Q: An arginine near the N-terminus of the target, an antibiotic biosynthesis monooxygenase from Pseudomonadota, has both a glutamate and an arginine of the starting nanobody close by.

The target sequence is: MRIAQLVIDPAQLAAYHAAVKEEMADSVRLEPGVLSIYSVAEKDHPNRLHFFEIYADDAAYRSHIASAHFQKYVKATQSMIMSRVLIETEPVQLSTQTGR

The starting nanobody is: QVQLVESGGGLVQAGGSLRLSCAASGSISNFFLMGWYRQAPGKQRELVAAIFREGVTLYADSVKGRFTLSRDNAKNTVYLQMNSLKPEDTAVYYCNVDLTRQYWGQGTQVTVSS

In silico complex, binder last:
């Protein structure tokens, strides 16, 4: 599981949202190895985004970052990101209300 | 704090080659990705190539097949091998980490004469 924490240039936030929404939708649609991907913005600081990303394995992650839709997102957002922190994590507990 | 030092720029004739290097130093390591941008006079800075920590590469369409980016994670260093250089490749080349505005090198001039 990976957590990403981004600070987006406030003047480009709408453009960033469009790019990241497209990339996240394509990731789930095209990559069975992208198990879950969520992004949220802080209410009091809407340009501070947090991403929660679950990949099937390391090979799925490598395939994701090599994908055309991810690299399109990287090129489109190259000037919008003020800072980025990537955190690799081990799950303690992941739970959802949906059927098993 | 991160310091970025570019080197390897210079004057070369069209069809020639150059190898740029960028060394990152300071209290930070394990960058998500490292890369090169370039800016020609009167133009916007553009992404040339980037390499992820895992070794996956990304290239601008204008340089694919001519430029090769490699990364030495132990040294926090990236190398841009530029082959078959054209006058259109003339620019100041900047190193960047994590594709953020905060950490830029000073730039190295590449001039390709016809």
């Amino acid at each position: 599981m990976r957590i990403a924490q981004l600070v987006i240039d406030p003047a480009q936030l709408a453009a960033y949202h469009a790019a990241v929404k497209e990339e996240m939708a394509d990731s789930v649609r095209l990559e069975p190895g992208v198990l879950s991907i969520y992004s949220v913005a802080e209410k009091d600081h809407p340009n501070r985004l947090h991403f929660f990303e679950i990949y099937a394995d390391d090979a799925a992650y490598r395939s994701h970052i090599a994908s055309a839709h991810f690299q399109k997102y990287v090129k489109a957002t190259q000037s919008m990101i003020m800072s980025r922190v990537l955190i690799e994590t081990e799950p303690v507990q992941l739970s959802t209300q949906t059927g098993r | 704090q991160v310091q970025l030092v570019e080197s390897g720029g210079g004057l070369v004739q069209a069809g020639g080659s150059l190898r740029l290097s960028c060394a990152a130093s300071g209290s930070i390591s394990n960058f998500f990705l490292m890369g090169w941008y370039r800016q020609a006079p009167g133009k916007q800075r553009e992404l040339v190539a980037a390499i992820f920590r895992e070794g996956v590469t990304l290239y601008a369409d204008s340089v694919k097949g001519r430029f090769t980016l490699s990364r030495d994670n132990a040294k926090n260093t990236v190398y841009l091998q530029m082959n078959s250089l054209k006058p259109e490749d003339t620019a100041v080349y900047y190193c960047n980490v994590d594709l953020t505005r905060q950490y830029w090198g000073q730039g190295t001039q590449v001039t390709v004469s016809s």

What surrounds that arginine?

A: It is target R2, on a strand near target E88. The binder's CDR2 reaches this pair and the helical stretch from target Y61 to K75, while CDR3 meets a loop and strand around target S79 to R84. All structures and binding outcomes here are computed predictions, and none has been measured. Each round changes the template, meaning the best design so far.

Q: Binder R53, in CDR2, forms a salt bridge with target E88 but sits near the like charge of R2. Does R53I raise, lower or preserve binding?

A: It lowers predicted binding. The variant has no reliable pose, but the bridge may be worth more than relief from the repulsion.

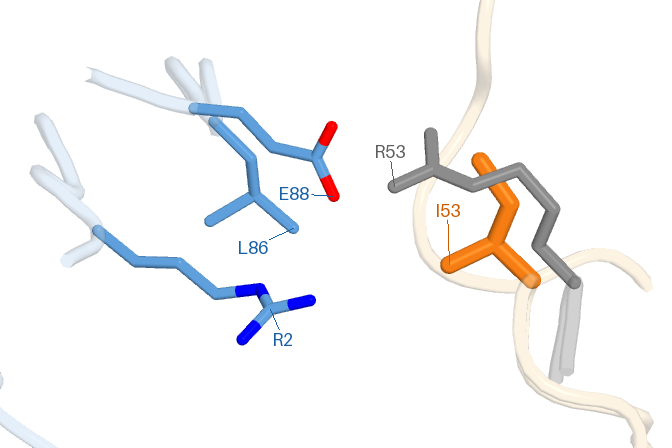
R53I near target R2, L86 and E88, with the old side chain gray, the new one orange and target residues blue. Throughout, dashed lines are the polar contacts of just the one model drawn; the discussion ignores those that don't recur across predictions.

Q: Binder F32, in CDR1, rests against target L86. What happens with F32Y?

A: Modelled binding gets weaker. The tyrosine cannot be placed with confidence, though its added hydroxyl may be costly to bury beside a leucine.

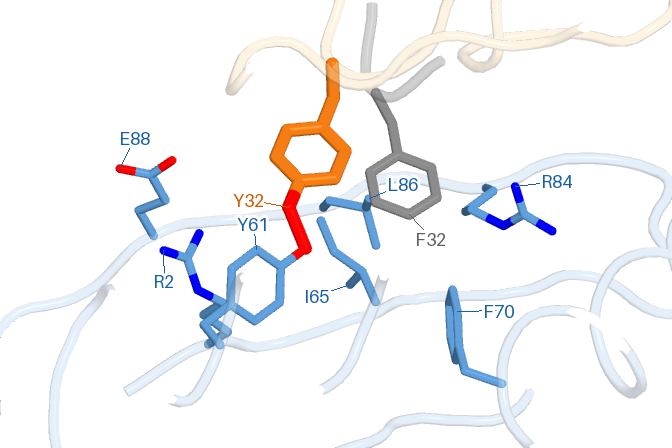
F32Y among target residues including F70, R84, L86 and E88.

Q: In CDR2, binder E54 pairs with target R2, touches Y61, R62 and I65, makes a backbone hydrogen bond to R62 and lies near the like charge of E88. Binder T57 has a backbone hydrogen bond to target Q71. Any penalty from E54L/T57A?

A: Yes, a predicted penalty, with no dependable pose. Leucine cannot form the salt bridge, which is a plausible cause, but the two changes are not separated.

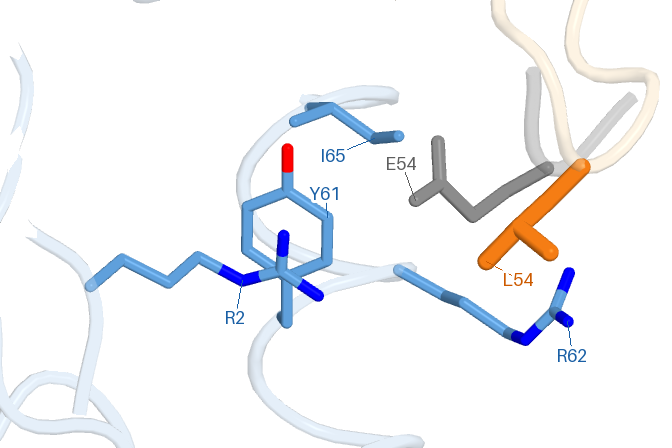
E54L laid onto the template's pose, near target R2, Y61, R62 and I65.

Q: Does E54D, at that same partner of target R2, raise, lower or preserve binding?

A: It lowers it in the prediction, and the geometry is uncertain. Aspartate keeps the charge but is one carbon shorter, so reach probably matters here.

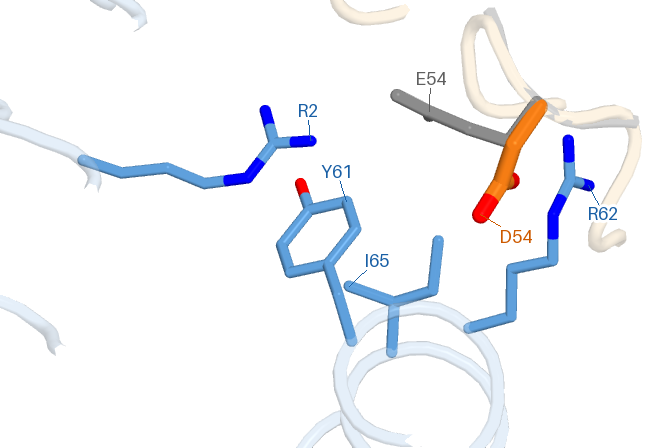
E54D laid onto the template's pose, near target R2, Y61, R62 and I65.

Q: Binder F52 lies against target I65 and F70, and binder L58, also in CDR2, against target Q71, V74 and K75. What happens with F52Y/L58R?

A: Computed binding weakens, and no clear pose emerges. Both changes bring polar groups to nonpolar contacts, and arginine could repel target K75. Either might be responsible.

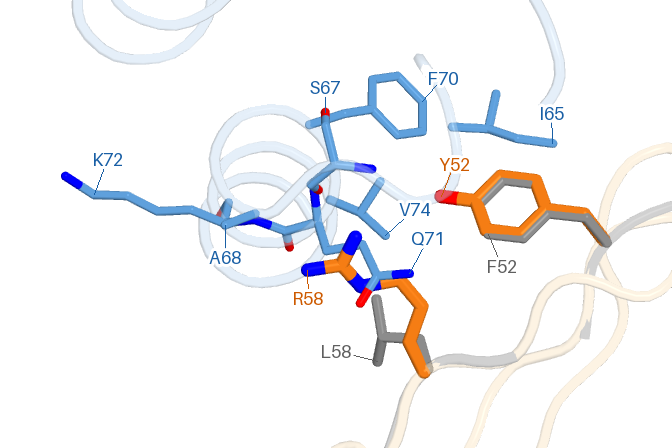
F52Y/L58R laid onto the template's pose, near target I65, F70, Q71 and V74.

Q: In CDR3, binder T100 touches target S83. Does T100I carry a penalty?

A: Yes, one is predicted. The new contacts are unresolved, but a larger, wholly nonpolar side chain may fit poorly against this serine-bearing strand.

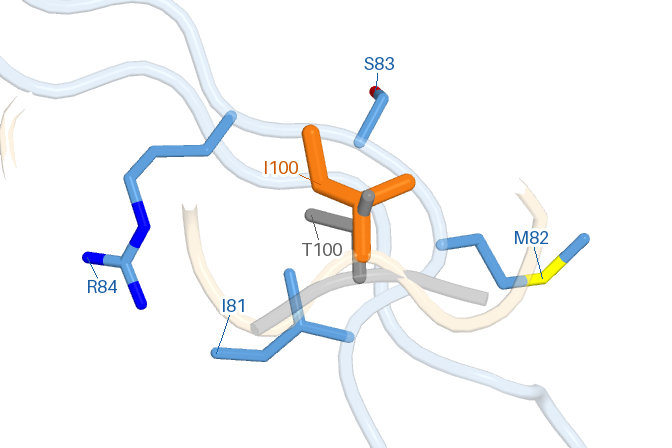
T100I beside target I81, M82, S83 and R84.

Q: Binder F32 sits on target L86, while its CDR1 neighbor L33 only grazes target R84. Is binding raised, lowered or preserved by F32L/L33I?

A: Lowered, as modelled, with no trustworthy placement. Together with F32Y, this suggests a preference for a plain aromatic ring, although L33I could contribute.

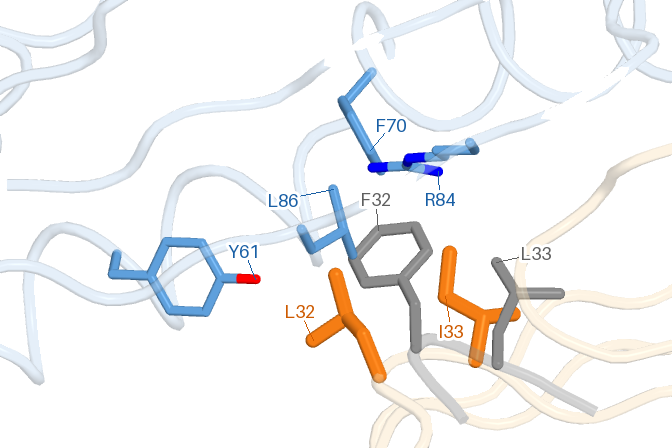
F32L/L33I near target Y61, F70, R84 and L86.

Q: What happens if L58A trims the binder side chain lying along target Q71, V74 and K75?

A: Binding is expected to weaken. The pose is unsettled, but alanine is probably too short to cover V74 and the nonpolar stems of its neighbors.

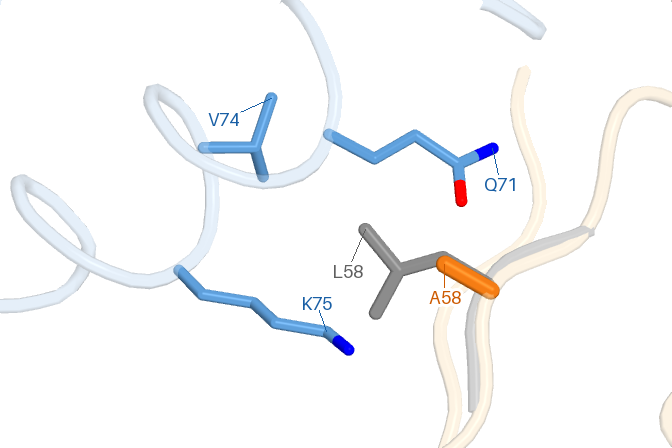
L58A laid onto the template's pose, beside target Q71, V74 and K75.

Q: Binder R53 pairs with target E88, and binder Y59, in CDR2, has a backbone hydrogen bond to target K75. Any penalty from R53G/Y59W?

A: Yes, a computed penalty, so the starting design remains the template. No firm pose is available. Glycine forfeits the bridge, as isoleucine does, and may loosen the loop, but tryptophan's bulk could also count.

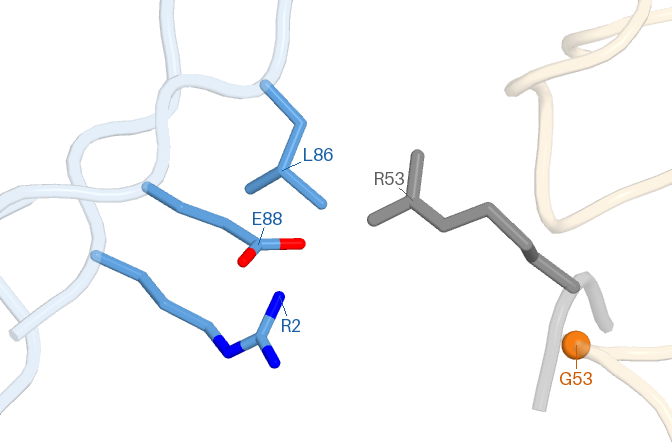
R53G laid onto the template's pose, near target R2, L86 and E88.

Q: Binder G55, in CDR2, has no steady target contact, and binder L58 touches target Q71, V74 and K75. Does G55D/L58I raise, lower or preserve binding?

A: It raises predicted binding greatly, and both changes enter the template. Binder I58 touches the same residues, D55 finds no steady partner, and F32 gains contact with target E88. These contacts hardly explain so large a gain. Isoleucine may fit the helix better, or aspartate may steady the loop, but neither can be credited alone.

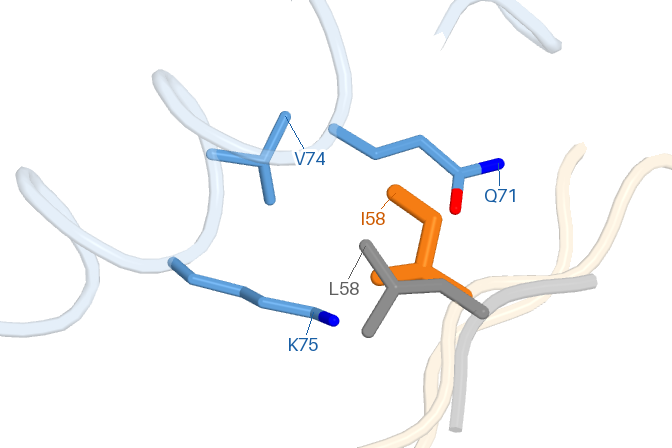
L58I beside target Q71, V74 and K75.

Q: Binder Y59 has its backbone bond to target K75. In CDR3, binder R101 lies against target D9, forms a salt bridge with it, and hydrogen-bonds to the backbone of S79 and I81. What happens with Y59Q/R101D?

A: Modelled binding gets far weaker, leaving no reliable pose. Aspartate would face the like charge of target D9, a likely cause, though losing the binder's tyrosine may add to it.

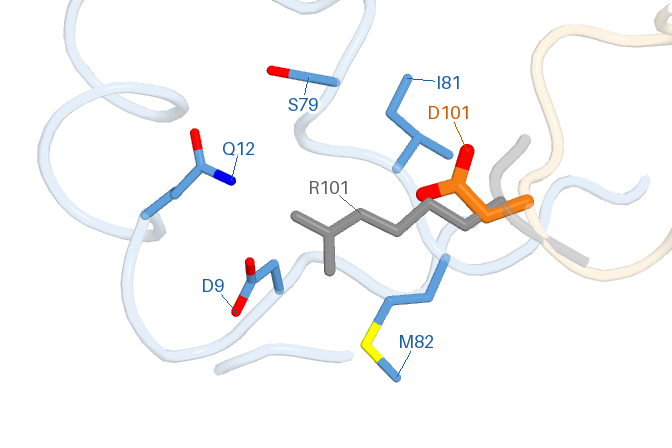
R101D laid onto the template's pose, near target D9, Q12, S79, I81 and M82.

Q: Binder T100 now touches target S83 and R84. Any penalty from T100S?

A: None; it is a predicted bonus, and T100S joins the template. The serine contacts target I81 and S83. Binder R101 and Q102 gain backbone-to-backbone hydrogen bonds with target M82, and R101 also rests against it. Removing a methyl group may let CDR3 settle closer to the strand, which fits the loss with bulkier isoleucine.

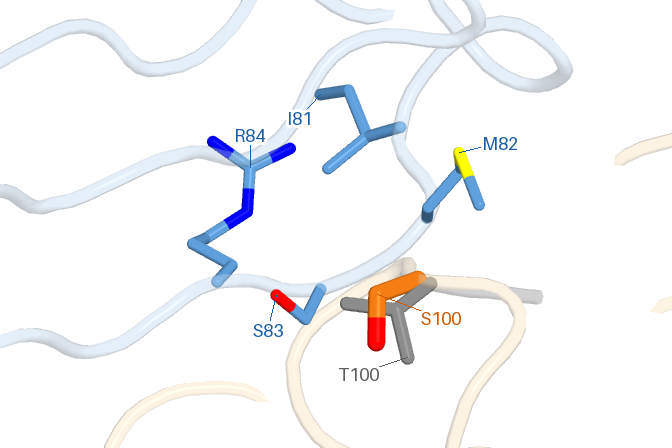
T100S beside target I81, M82, S83 and R84.

Q: Binder R53 still bridges to target E88, and binder T57 keeps its backbone bond to target Q71. Does R53I/T57P raise, lower or preserve binding?

A: It lowers computed binding sharply, and the pose is uncertain. R53I is already unfavorable alone in the starting design, and proline may compound the lost bridge by constraining the backbone.

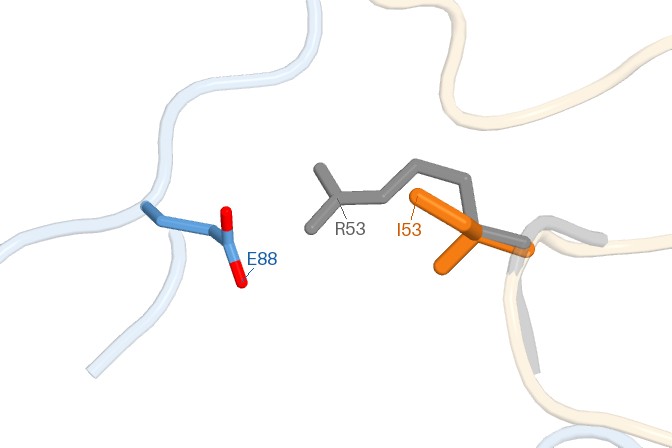
R53I laid onto the template's pose, near target E88.

Q: Binder F52 covers target I65 and F70. What happens with F52I?

A: Predicted binding gets much weaker. Isoleucine keeps I65 but loses F70, and the pose shifts. Binder F32 trades target E88 for F70 and R84, binder R53 picks up target L86, and binder framework residues Y37 and L47 lose their hydrogen bonds to target Q78. The ring seems to seat the binder by spanning the nonpolar patch.

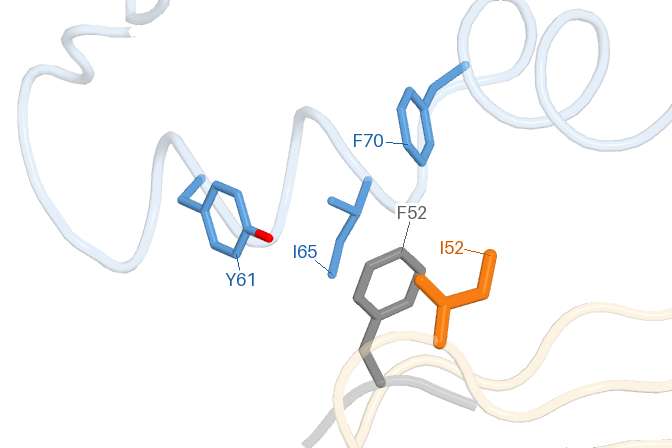
F52I beside target Y61, I65 and F70.

Q: Any penalty from T57P alone, at the binder position whose backbone bonds to target Q71?

A: Yes, a large one in the prediction. Proline makes no steady target contact, and the binder shifts. Binder F32, F52 and E54 gain contact with target R84, V74 and I65, respectively, but F32 leaves target E88 and the framework hydrogen bonds to target Q78 disappear. Proline lacks an amide hydrogen and restricts backbone shape, either of which could undo the Q71 bond.

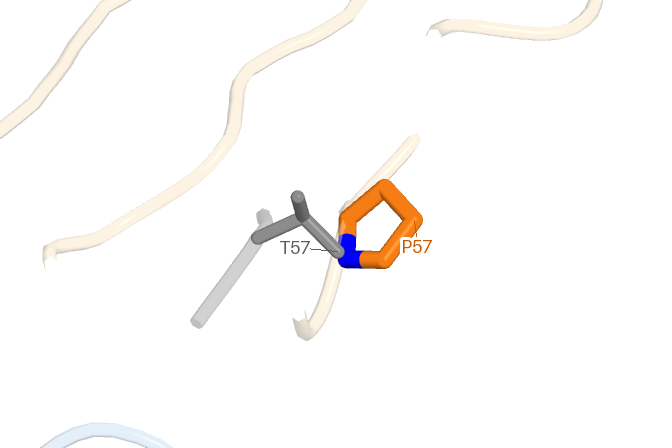
T57P, with no target residue close enough to be drawn.

Q: Binder E54 currently pairs with target R2 and touches Y61. Is binding raised, lowered or preserved by E54K?

A: Greatly lowered, as modelled, with no dependable placement. Lysine presumably turns attraction to R2 into repulsion. With the aspartate and leucine rounds, this suggests a need for both negative charge and length.

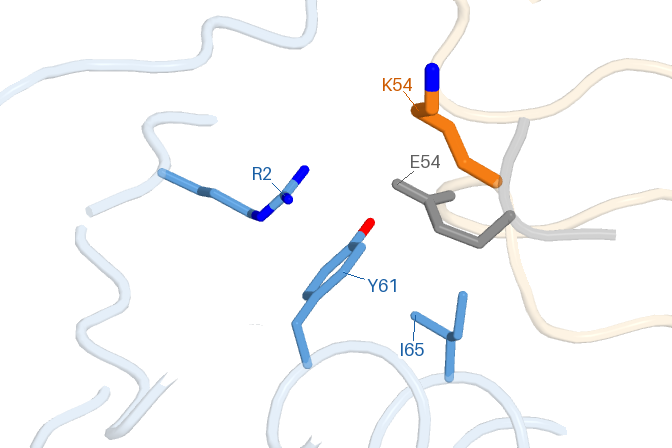
E54K laid onto the template's pose, near target R2, Y61 and I65.

Q: Binder R101 now engages target D9, S79, I81 and M82. What happens with R101Y?

A: Binding is expected to be far weaker. Tyrosine only rests against M82, without the salt bridge or hydrogen bonds. Binder Y37 and D98 also lose hydrogen bonds to target Q78 and R84, respectively, and binder S100 leaves target I81. Arginine appears to anchor CDR3, consistent with the round containing R101D.

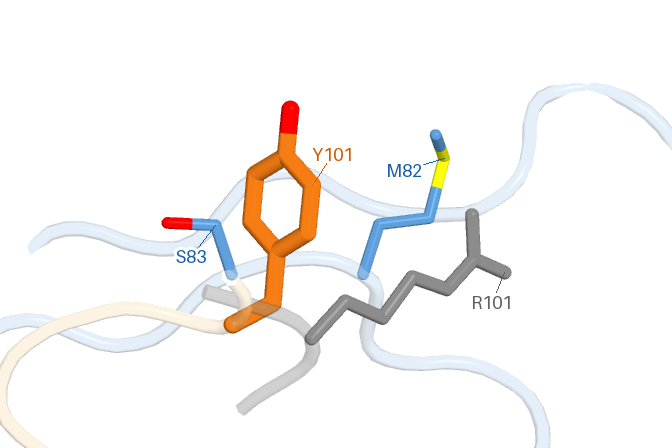
R101Y near target M82 and S83, with the template laid onto the new pose.

Q: In CDR2, binder V56 touches target I65 and A66, beside the backbone bond from binder T57 to target Q71. Any penalty from V56I/T57P?

A: Yes, a large predicted penalty, with no clear pose. Since T57P alone is very unfavorable, proline could account for it, and the effect of V56I stays unknown.

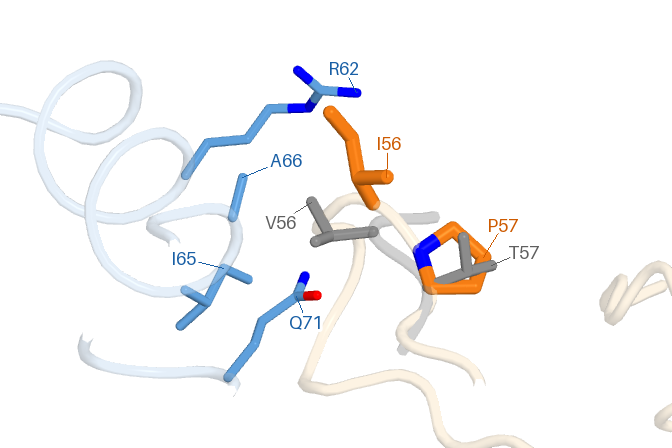
V56I/T57P laid onto the template's pose, near target R62, I65, A66 and Q71.

Q: Which design comes out best?

A: The one carrying G55D/L58I/T100S. It is predicted to bind far better than the start, with moderate confidence in its interface.

Its sequence is: QVQLVESGGGLVQAGGSLRLSCAASGSISNFFLMGWYRQAPGKQRELVAAIFREDVTIYADSVKGRFTLSRDNAKNTVYLQMNSLKPEDTAVYYCNVDLSRQYWGQGTQVTVSS

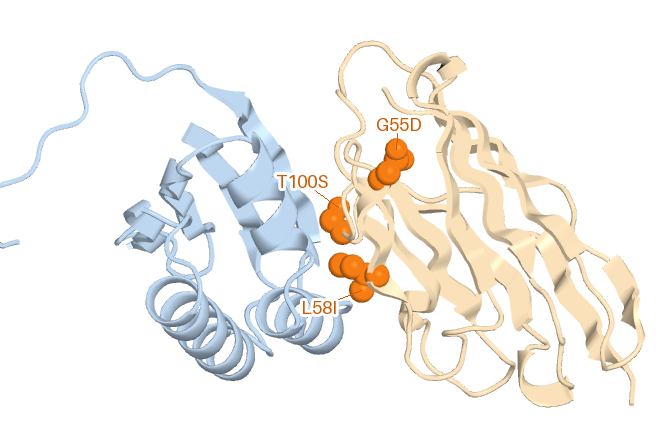
The final complex, with the target pale blue, the binder pale orange and the side chains of G55D/L58I/T100S as orange spheres.

Q: What does this target want from a binder?

A: The predictions favor long, complementary charges: binder E54 for target R2, binder R53 for target E88, and binder R101 for target D9. They also favor nonpolar cover, with binder F52 across target I65 and F70, binder F32 on target L86, and binder I58 along the helix at target V74. The support for I58 comes only in combination with binder D55.

Backbone contacts appear to complete the fit. A small serine at binder position 100 suits the approach to target M82, while binder T57 holds target Q71 and the framework holds target Q78. On the binder, the predictions argue against removing or reversing the paired charges, shortening E54, replacing either phenylalanine, trimming position 58 to alanine, adding bulk at 100 or putting proline at 57.